# Antibody mutations against primosomal replication protein N

The site on primosomal replication protein N from Pelomicrobium poses a mixed chemical problem. A largely nonpolar helix lies near strands and loops in which hydrophobic and charged side chains mingle, so an antibody Fv must cover the nonpolar surface without leaving buried polar groups unpaired. All structures and binding outcomes here are computational predictions, not measurements.

Target sequence: MNRVLLSGRTAALSPLRRTPAGIPVLDFRIRHGSEQMEAGHVRRVEGEVEAVCVGPLAETIAAAGQGSGARFGGFLANRRQGSSQVVLHVTEFELLKD

Starting Fv: VH: QVQLVQSGSEVKKPGASVTVSCKASGYKFAAASLHWVRQAPGQGLEWIGWISRKNDDANYGQKFEDRVSMTRETSISTAYMELRSLRSDDTAVYYCLTILYSFGKQESYWGQGTLVTVSS VL: DIQMTQSPSTLSASVGDRVTITCRASQTISFWLAWYQQKPGKAPNILIYKASTLQNGVPARFSGGGSGTEFTLTISGLQPDDFATYYCQQYVIARLTFGQGTKVEIK

Here is the predicted structure of the unmutated complex.
Amino acid sequence: MNRVLLSGRTAALSPLRRTPAGIPVLDFRIRHGSEQMEAGHVRRVEGEVEAVCVGPLAETIAAAGQGSGARFGGFLANRRQGSSQVVLHVTEFELLKD
Amino acid sequence: QVQLVQSGSEVKKPGASVTVSCKASGYKFAAASLHWVRQAPGQGLEWIGWISRKNDDANYGQKFEDRVSMTRETSISTAYMELRSLRSDDTAVYYCLTILYSFGKQESYWGQGTLVTVSS
Amino acid sequence: DIQMTQSPSTLSASVGDRVTITCRASQTISFWLAWYQQKPGKAPNILIYKASTLQNGVPARFSGGGSGTEFTLTISGLQPDDFATYYCQQYVIARLTFGQGTKVEIK
């Protein structure tokens, strides 16, 4: 099982690019903030997650624009073989009421 | 419950313009893009263009770029497509459509279509 | 533009038949393909998206297959309501393109 749900705002939207086969790809970041219960204590969590979206959903996320509040669903993978850097591959996207 | 309701049929002369409206309900209109597609009698489906959510940017098919304008009025959840310099081969049923993404599904909704007849 | 080619253009069949419609893309579209059904005087209705995912409310006799450049729509046990025109459509890019259509007629 490799499924991540994350709410946040889009940030650092790169120009929409295409694979050699012409498939849309969007690189961006998700700025997240929440309060979480950990070991019986409330903890304030802030951070940015590197994200990528492949396919027509990439055009939808790009069109929504930077700073859009949304819920993201997807899976984690290393940026490339041998990297310790993890990227969220976004496969589901839903705008939230601002 | 999602609906796209288009304006009524129109009869136009060559050289005129037509504006087709598409009123949306049942979803957050301002948060989604909208496409326009047409179908000439006995023919297949032809994409005209789309208008995106952000900044109301529009992108048109090459064939239509000089003659079409797409706009929207988010306060009344209505999109507009104007086609100018009409000719007889613009006779078609014009559709608006949207693709809505949510967790676990993707849905496509079409308007009922608007017949535009161009004749001398 | 990504050209979508359907075959056959017309297909004669009887109630209860299994029919298969083929759609080919001029370049890879991965699985971003939809199938539509259209009856005269009405807007197209989506049957399948992501090549093989059945839209809610669509009968299970409809199925989709394929990826990359070759795709199929199969109707297992054709019903009277299924005599219509069927279109494939790519949505890998916003410049949507459609197959030319396949008319399924009563034999």
């Amino acid at each position: 099982m490799n499924r991540v749900l994350l709410s946040g705002r889009t940030a650092a939207l790169s120009p929409l690019r295409r694979t050699p086969a012409g498939i849309p790809v969007l690189d961006f970041r998700i700025r997240h903030g929440s309060e979480q219960m950990e070991a019986g204590h409330v903890r304030r969590v802030e951070g940015e997650v590197e994200a990528v979206c492949v396919g027509p959903l990439a055009e939808t996320i790009a069109a929504a624009g930077q700073g859009s509040g949304a819920r993201f669903g997807g899976f984690l993978a290393n940026r490339r073989q041998g990297s310790s850097q993890v990227v969220l591959h976004v496969t589901e996207f839903e705008l939230l009421k601002d | 419950q999602v609906q796209l309701v288009q304006s009524g049929s129109e009869v136009k002369k060559p050289g005129a313009s037509v504006t087709v409206s598409c009123k949306a309900s049942g979803y957050k209109f301002a948060a989604a893009s909208l496409h326009w597609v047409r179908q000439a009698p006995g023919q297949g489906l032809e994409w005209i263009g789309w208008i995106s959510r952000k900044n109301d940017d529009a992108n048109y098919g090459q064939k239509f770029e000089d003659r079409v304008s797409m706009t929207r009025e988010t306060s009344i959840s209505t999109a507009y497509m104007e086609l100018r310099s009409l000719r007889s081969d613009d006779t078609a049923v014009y559709y608006c459509l949207t693709i809505l993404y949510s967790f676990g599904k993707q849905e496509s909704y079409w308007g009922q279509g608007t017949l535009v007849t161009v004749s001398s | 533009d990504i050209q979508m080619t359907q075959s056959p253009s017309t297909l004669s069949a009887s109630v209860g038949d299994r029919v298969t419609i083929t759609c080919r893309a001029s370049q890879t579209i991965s699985f971003w393909l939809a199938w539509y059904q259209q009856k005269p005087g009405k807007a197209p209705n989506i049957l399948i998206y992501k090549a093989s995912t059945l839209q809610n409310g669509v009968p299970a006799r409809f199925s989709g297959g394929g990826s990359g450049t070759e795709f199929t729509l199969t109707i297992s046990g054709l019903q009277p309501d299924d005599f219509a025109t069927y279109y494939c459509q790519q949505y890998v890019i916003a410049r949507l393109t459609f197959g030319q259509g396949t008319k399924v007629e009563i034999k």

Numbering is sequential along each chain, with no antibody scheme applied. Antibody residues are marked heavy or light, and their contact partners belong to the target. Each mutant is compared with the parent sequence, the best design up to that point.

## Heavy Y101N with light T28S/A94L

Heavy Tyr101 in CDR-H3 lies against Leu57 and Thr60 of the target helix. Light Thr28 grazes Ala21, and the backbone of light Ala94 hydrogen-bonds to Glu59. Predicted binding is reduced, and no reliable pose emerges. Losing the aromatic cover over Leu57 may contribute, but the mutations cannot be separated.

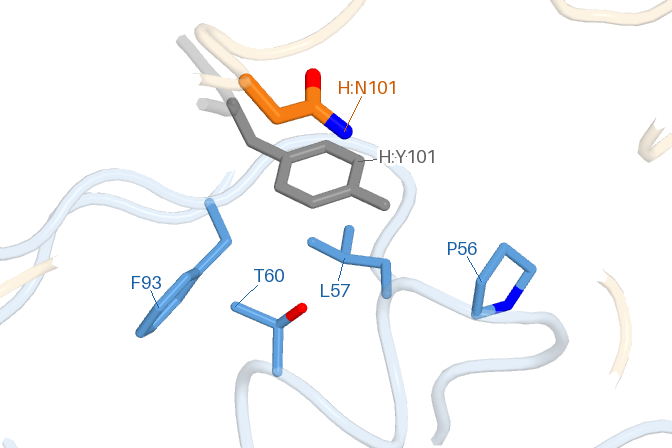
Heavy Y101N near target Leu57 and Thr60, with the mutant overlaid on the parent pose (old side chain gray, new orange, target residues blue). The close-ups each come from a single predicted structure, whose polar contacts are dashed; the description keeps to bonds found in a majority of the models.

## Heavy G104R

The backbone of heavy Gly104 hydrogen-bonds to Glu92 on a target strand. Arginine here is predicted to impair binding, and the complex cannot be modelled with confidence. Although it could in principle pair with the glutamate, the loop may need glycine's small size or backbone freedom.

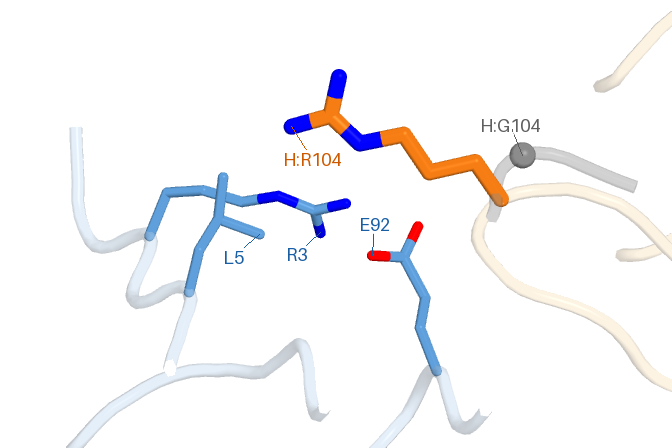
Heavy G104R with target Arg3, Leu5 and Glu92.

## Heavy S52V/F103I with light S30L

Heavy Phe103 spreads across target strand residues Leu5, Arg71, Phe72, Gly73, Glu92 and Glu94. Heavy Ser52 only brushes Ala63, as light Ser30 does Ile23. This mutant comes out ahead in the prediction and becomes the parent sequence.

Heavy Ile103 gives up Phe72 and Gly73 but adds a backbone hydrogen bond to Glu94. Heavy Val52 settles against Ala63, and light Leu30 against Ile23, which light Trp32 releases. Both serine replacements bring nonpolar groups to nonpolar partners, a plausible benefit, though no single mutation can be credited.

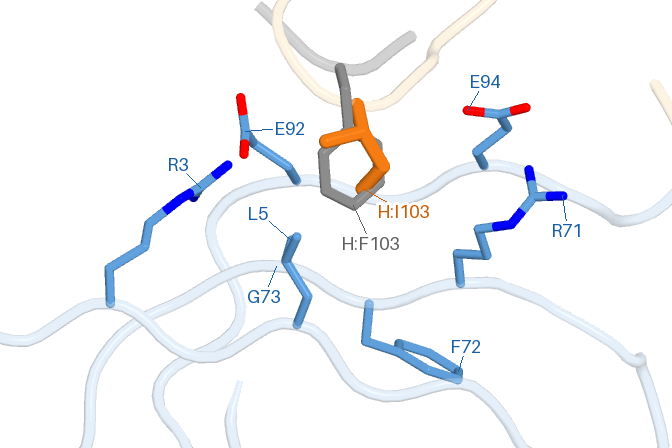
Heavy F103I with target Leu5, Arg71, Phe72, Glu92 and Glu94.

## Heavy Y101I/I103L with light I93V

Heavy Tyr101 covers Leu57 and Thr60, while heavy Ile103 meets Leu5, Arg71, Glu92 and Glu94. Light Ile93 skims Arg18, Gly22, Pro24 and Glu59. Predicted affinity is much lower, with no dependable pose. All the new side chains are hydrophobic, which suggests that shape also matters.

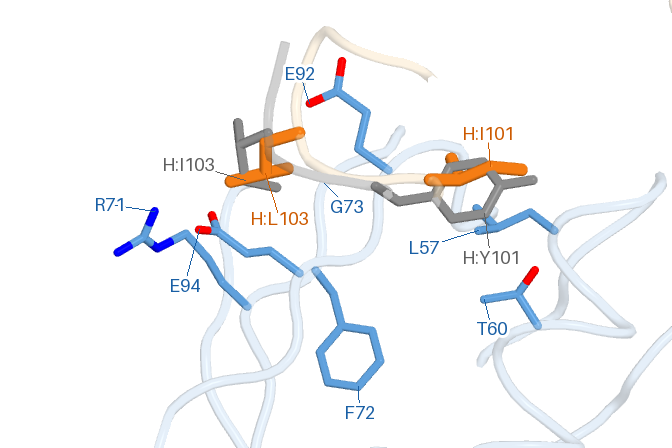
Heavy Y101I/I103L with target Leu57, Thr60, Arg71, Glu92 and Glu94.

## Heavy R53L/I103L with light T28D

Heavy Arg53 in CDR-H2 rests on Ala64 and hydrogen-bonds to its backbone and to Ser68. Heavy Ile103 sits on the strands, and light Thr28 grazes Ala21 and Ile23. The combination is expected to reduce affinity, and its placement is uncertain. Leucine cannot make arginine's side-chain hydrogen bonds, one of several possible causes.

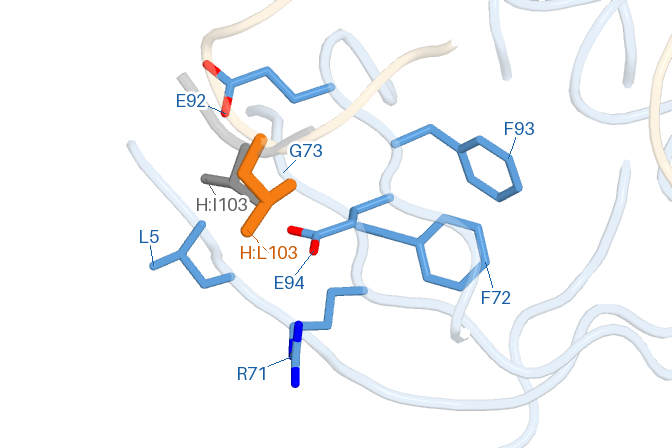
Heavy I103L with target Leu5, Arg71, Glu92 and Glu94.

## Light Y91H/V92T/I93L

In CDR-L3, light Tyr91 contacts Pro56, light Val92 contacts Ile23, and light Ile93 lies loosely by Pro24 and its neighbours. The mutant falls far behind in the prediction and has no trustworthy pose. Histidine and threonine add polarity opposite nonpolar residues, which may be unfavourable.

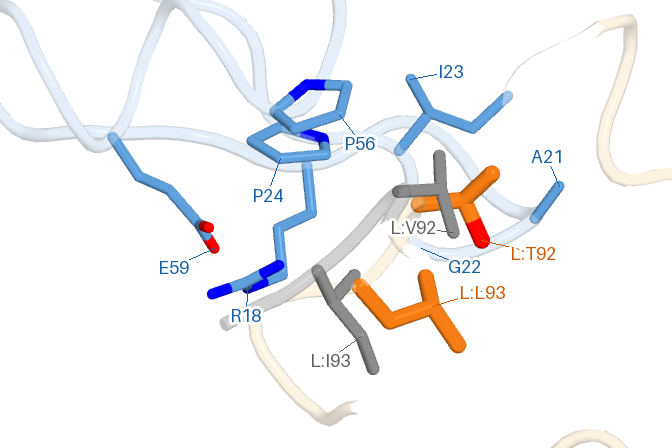
Light V92T/I93L with target Ile23, Pro24, Pro56 and Glu59.

## Heavy I103L

Here the only change is at heavy Ile103, which contacts Leu5, Arg71, Glu92 and Glu94. Predicted binding is sharply reduced, without a well-defined complex. Leucine differs only in where it branches, so the fit appears sensitive to shape. This mutation could by itself account for the earlier losses that include it.

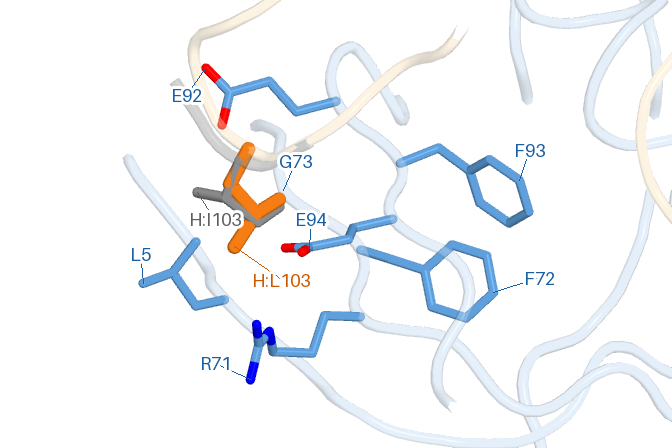
Heavy I103L with target Leu5, Arg71, Phe72, Glu92 and Glu94.

## Heavy I103V

Valine keeps the β-branch with which heavy Ile103 meets the strands, but is one carbon smaller. It is predicted to impair binding severely, and the pose is unresolved. Branching alone seems insufficient, perhaps because valine fills too little space.

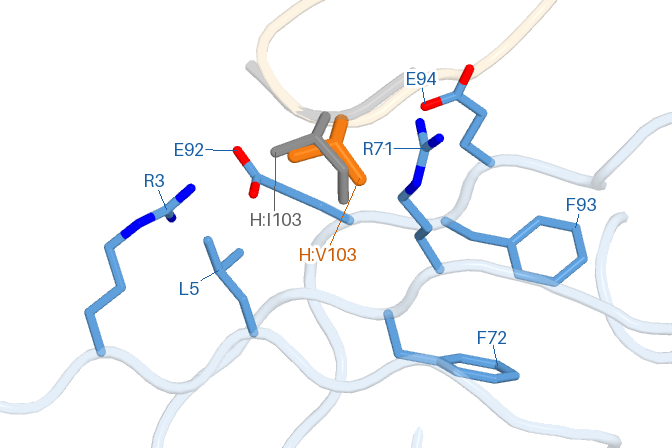
Heavy I103V with target Leu5, Arg71, Glu92 and Glu94.

## Heavy I103Y

Tyrosine places a ring where heavy Ile103 lies against Arg71 and the glutamates. Predicted affinity is far lower, and no convincing pose is found. The starting Fv accommodates phenylalanine here, so a ring is not inherently excluded. The hydroxyl, or the mutations acquired since, may make the difference.

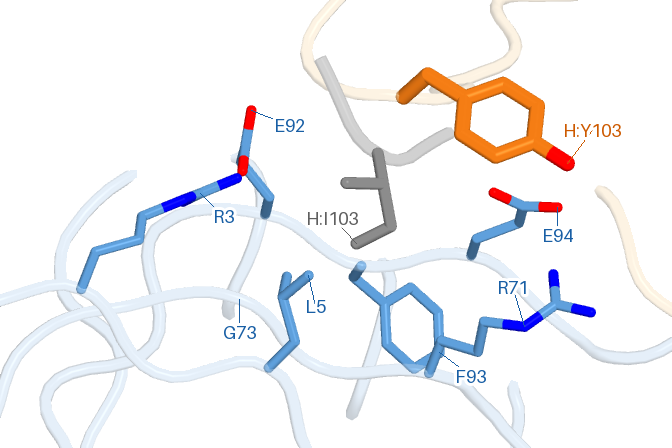
Heavy I103Y near target Arg71, Glu92 and Glu94, with the mutant overlaid on the parent pose.

## Heavy S33L

Heavy Ser33 in CDR-H1 makes only glancing contact with Ala63 on the helix. Predicted binding is improved, and S33L joins the parent sequence. Leucine now sits firmly against Ala63. Because this mutation is tested alone, the gain belongs to it, probably through better burial of the alanine's methyl group.

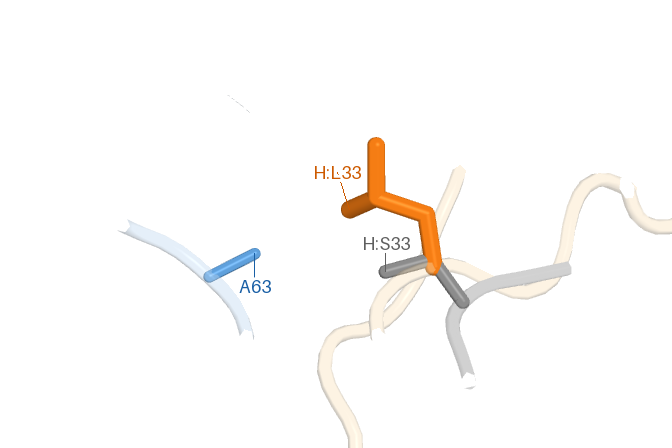
Heavy S33L with target Ala63.

## Heavy S102R with light V92W/A94N

Heavy Ser102 contacts Glu94, light Val92 contacts Ile23, and the light Ala94 backbone hydrogen-bonds to Glu59. Together the mutations are expected to reduce affinity greatly.

Heavy Arg102 keeps Glu94, light Trp92 extends from Ile23 to Gly55 and Pro56, and light Asn94 hydrogen-bonds to Glu59 and the Pro56 backbone. Heavy Lys28 also gains Asp98, and heavy Ile103 gains Phe72. These richer contacts do not explain the loss.

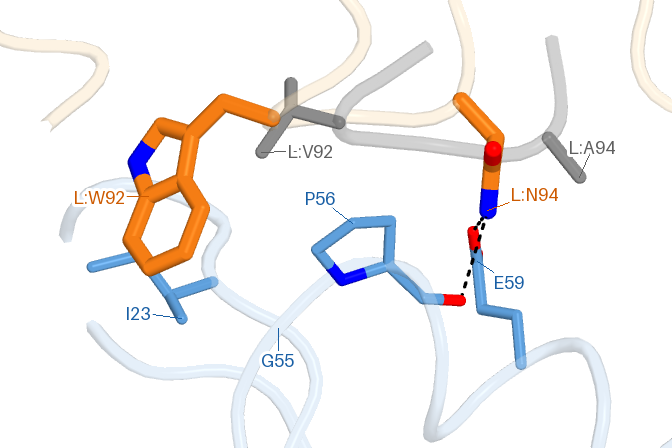
Light V92W/A94N with target Ile23, Gly55, Pro56 and Glu59.

## Heavy G104L

Leucine adds a nonpolar side chain at heavy Gly104, whose backbone bonds to Glu92. The mutant comes out well behind in the prediction and cannot be placed reliably. With both charged and nonpolar replacements disfavoured, the likelier constraint is space or backbone geometry.

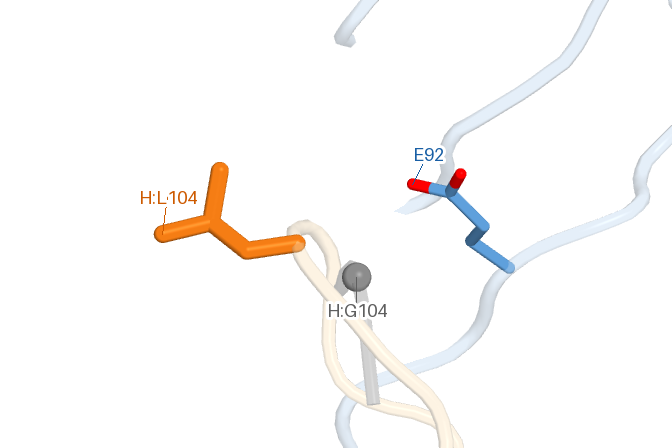
Heavy G104L with target Glu92.

## Heavy L34M/S102R/K105S

Heavy Ser102 touches Glu94, while heavy Leu34 and Lys105 have no persistent partners. These mutations are expected to enhance affinity and are carried into the parent sequence.

Heavy Arg102 lies against Glu94, and heavy Met34 and Ser105 make no lasting contact. Heavy Arg53 gains Leu95, and heavy Ile103 exchanges Leu5 for Phe72. Charge complementarity with Glu94 may help, although no salt bridge appears there. S102R also occurs in the much less favourable mutant with light V92W/A94N, so its own contribution is unresolved.

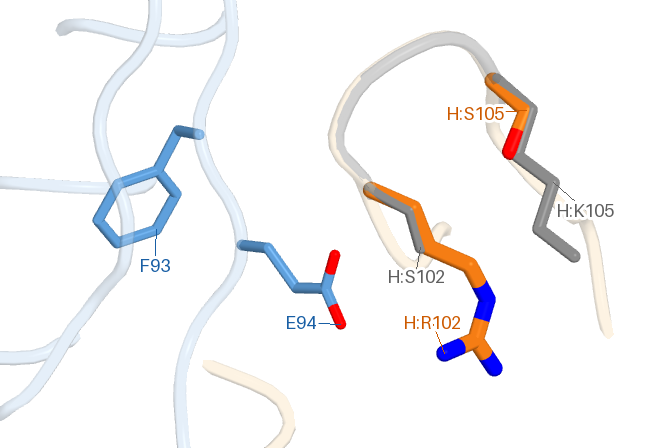
Heavy S102R/K105S with target Phe93 and Glu94.

## Heavy K28N with light F31I/W32Y

Heavy Lys28 contacts Lys97 near the target's C-terminus, light Trp32 rests on Pro56, and light Phe31 has no regular partner. Predicted affinity is lower.

Heavy Asn28 only brushes Leu96 and Asp98, light Tyr32 covers Gly55 and Pro56, and light Ile31 remains unengaged. Contacts form between heavy Ala31 and Leu95, heavy Ile103 and Leu5, and light Tyr91 and Pro56. Heavy Ala32, however, leaves Thr60, Ala63 and Ala64, and this loss on the helix may outweigh the gains.

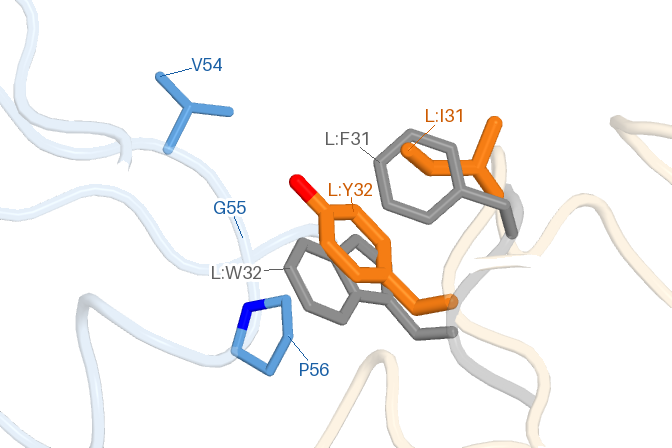
Light F31I/W32Y with target Val54, Gly55 and Pro56.

## Heavy A30T/D57K with light W32Y

Heavy Ala30 contacts Leu95, light Trp32 contacts Pro56, and heavy Asp57 has no consistent partner. The set is predicted to impair binding.

Heavy Thr30 loses Leu95, heavy Lys57 finds no partner, and light Tyr32 covers Gly55 and Pro56. The heavy Ile103–Leu5 and light Tyr91–Pro56 contacts return, but heavy Ala32 again leaves the helix, suggesting a similar shift in the pose.

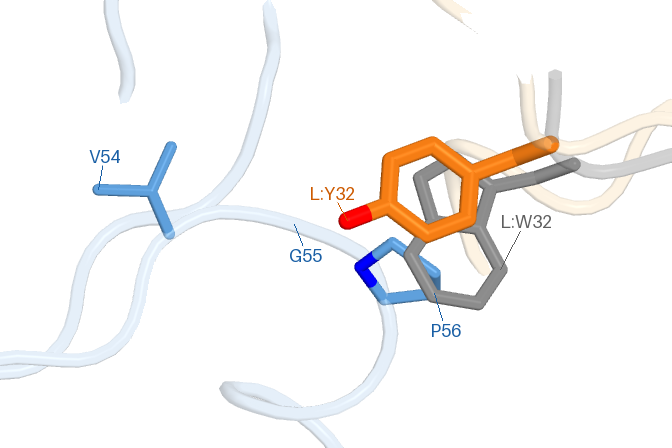
Light W32Y with target Val54, Gly55 and Pro56.

## Heavy K28N/A30T/D57K

In the parent sequence, heavy Lys28 meets Lys97, heavy Ala30 meets Leu95, and heavy Asp57 is unengaged. Predicted binding is reduced.

Heavy Asn28 contacts Leu95 and Asp98 and hydrogen-bonds to the Leu96 backbone, while heavy Thr30 grazes Asp98 and heavy Lys57 stays free. Heavy Ala31, heavy Ile103 and light Tyr91 make the same gains as with light F31I/W32Y, and heavy Ala32 loses the helix. No mutation is common to all three mutants with this loss, so it probably has more than one trigger.

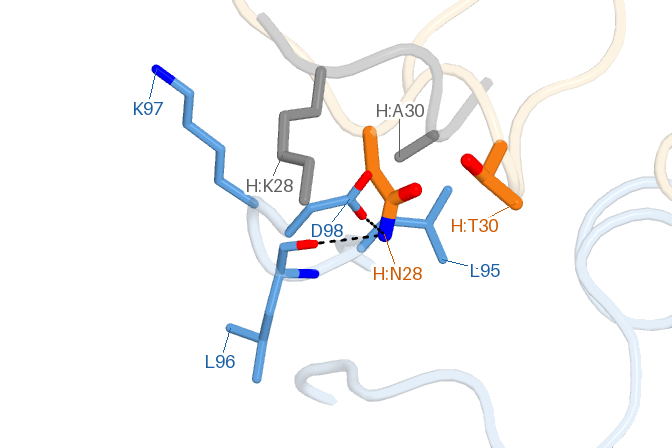
Heavy K28N/A30T with target Leu95, Leu96, Lys97 and Asp98, with the parent overlaid on the mutant pose.

## What the target favours

The best design carries heavy S33L/L34M/S52V/S102R/F103I/K105S and light S30L. Its predicted binding is greatly improved over the starting Fv, and its interface is modelled with moderate confidence.

Final Fv: VH: QVQLVQSGSEVKKPGASVTVSCKASGYKFAAALMHWVRQAPGQGLEWIGWIVRKNDDANYGQKFEDRVSMTRETSISTAYMELRSLRSDDTAVYYCLTILYRIGSQESYWGQGTLVTVSS VL: DIQMTQSPSTLSASVGDRVTITCRASQTILFWLAWYQQKPGKAPNILIYKASTLQNGVPARFSGGGSGTEFTLTISGLQPDDFATYYCQQYVIARLTFGQGTKVEIK

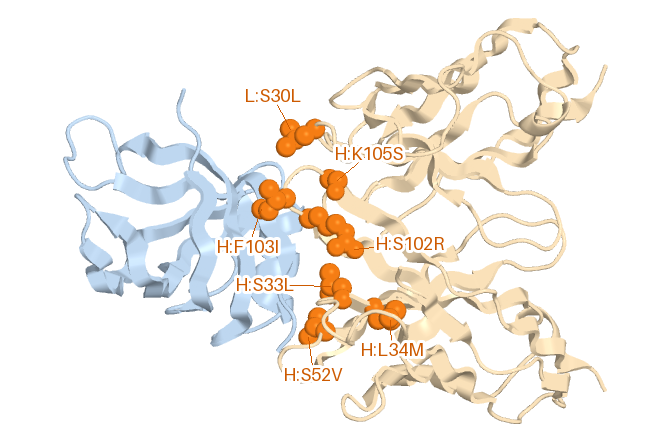
The final complex, with the target pale blue, the Fv pale orange and the side chains that differ from the start as orange spheres.

The predictions favour close nonpolar cover of the helix. Heavy Leu33 and Val52 meet Ala63, with the clearest evidence for leucine. Small heavy Ala32 lies against Thr60, Ala63 and Ala64, and aromatic heavy Tyr101 covers Leu57 and Thr60. Heavy Lys54 adds a backbone hydrogen bond to Ala63.

On the strands, they favour isoleucine at heavy 103 and glycine at heavy 104, whose backbones bond to Glu94 and Glu92. Basic residues accompany the acidic C-terminal region, with heavy Arg102 beside Glu94 and heavy Arg53 in a salt bridge with Asp98. Light Leu30, Trp32 and Ile93 provide hydrophobic partners for Ile23, Pro56 and Pro24, while the light Ala94 backbone bonds to Glu59. These basic and light-chain residues are never varied alone, so their roles are less certain.

The predictions disfavour leucine, valine or tyrosine at heavy 103, bulky side chains at heavy 104, the tested combinations that alter CDR-L3, and mutations that draw heavy Ala32 off the helix, even when they add contacts elsewhere.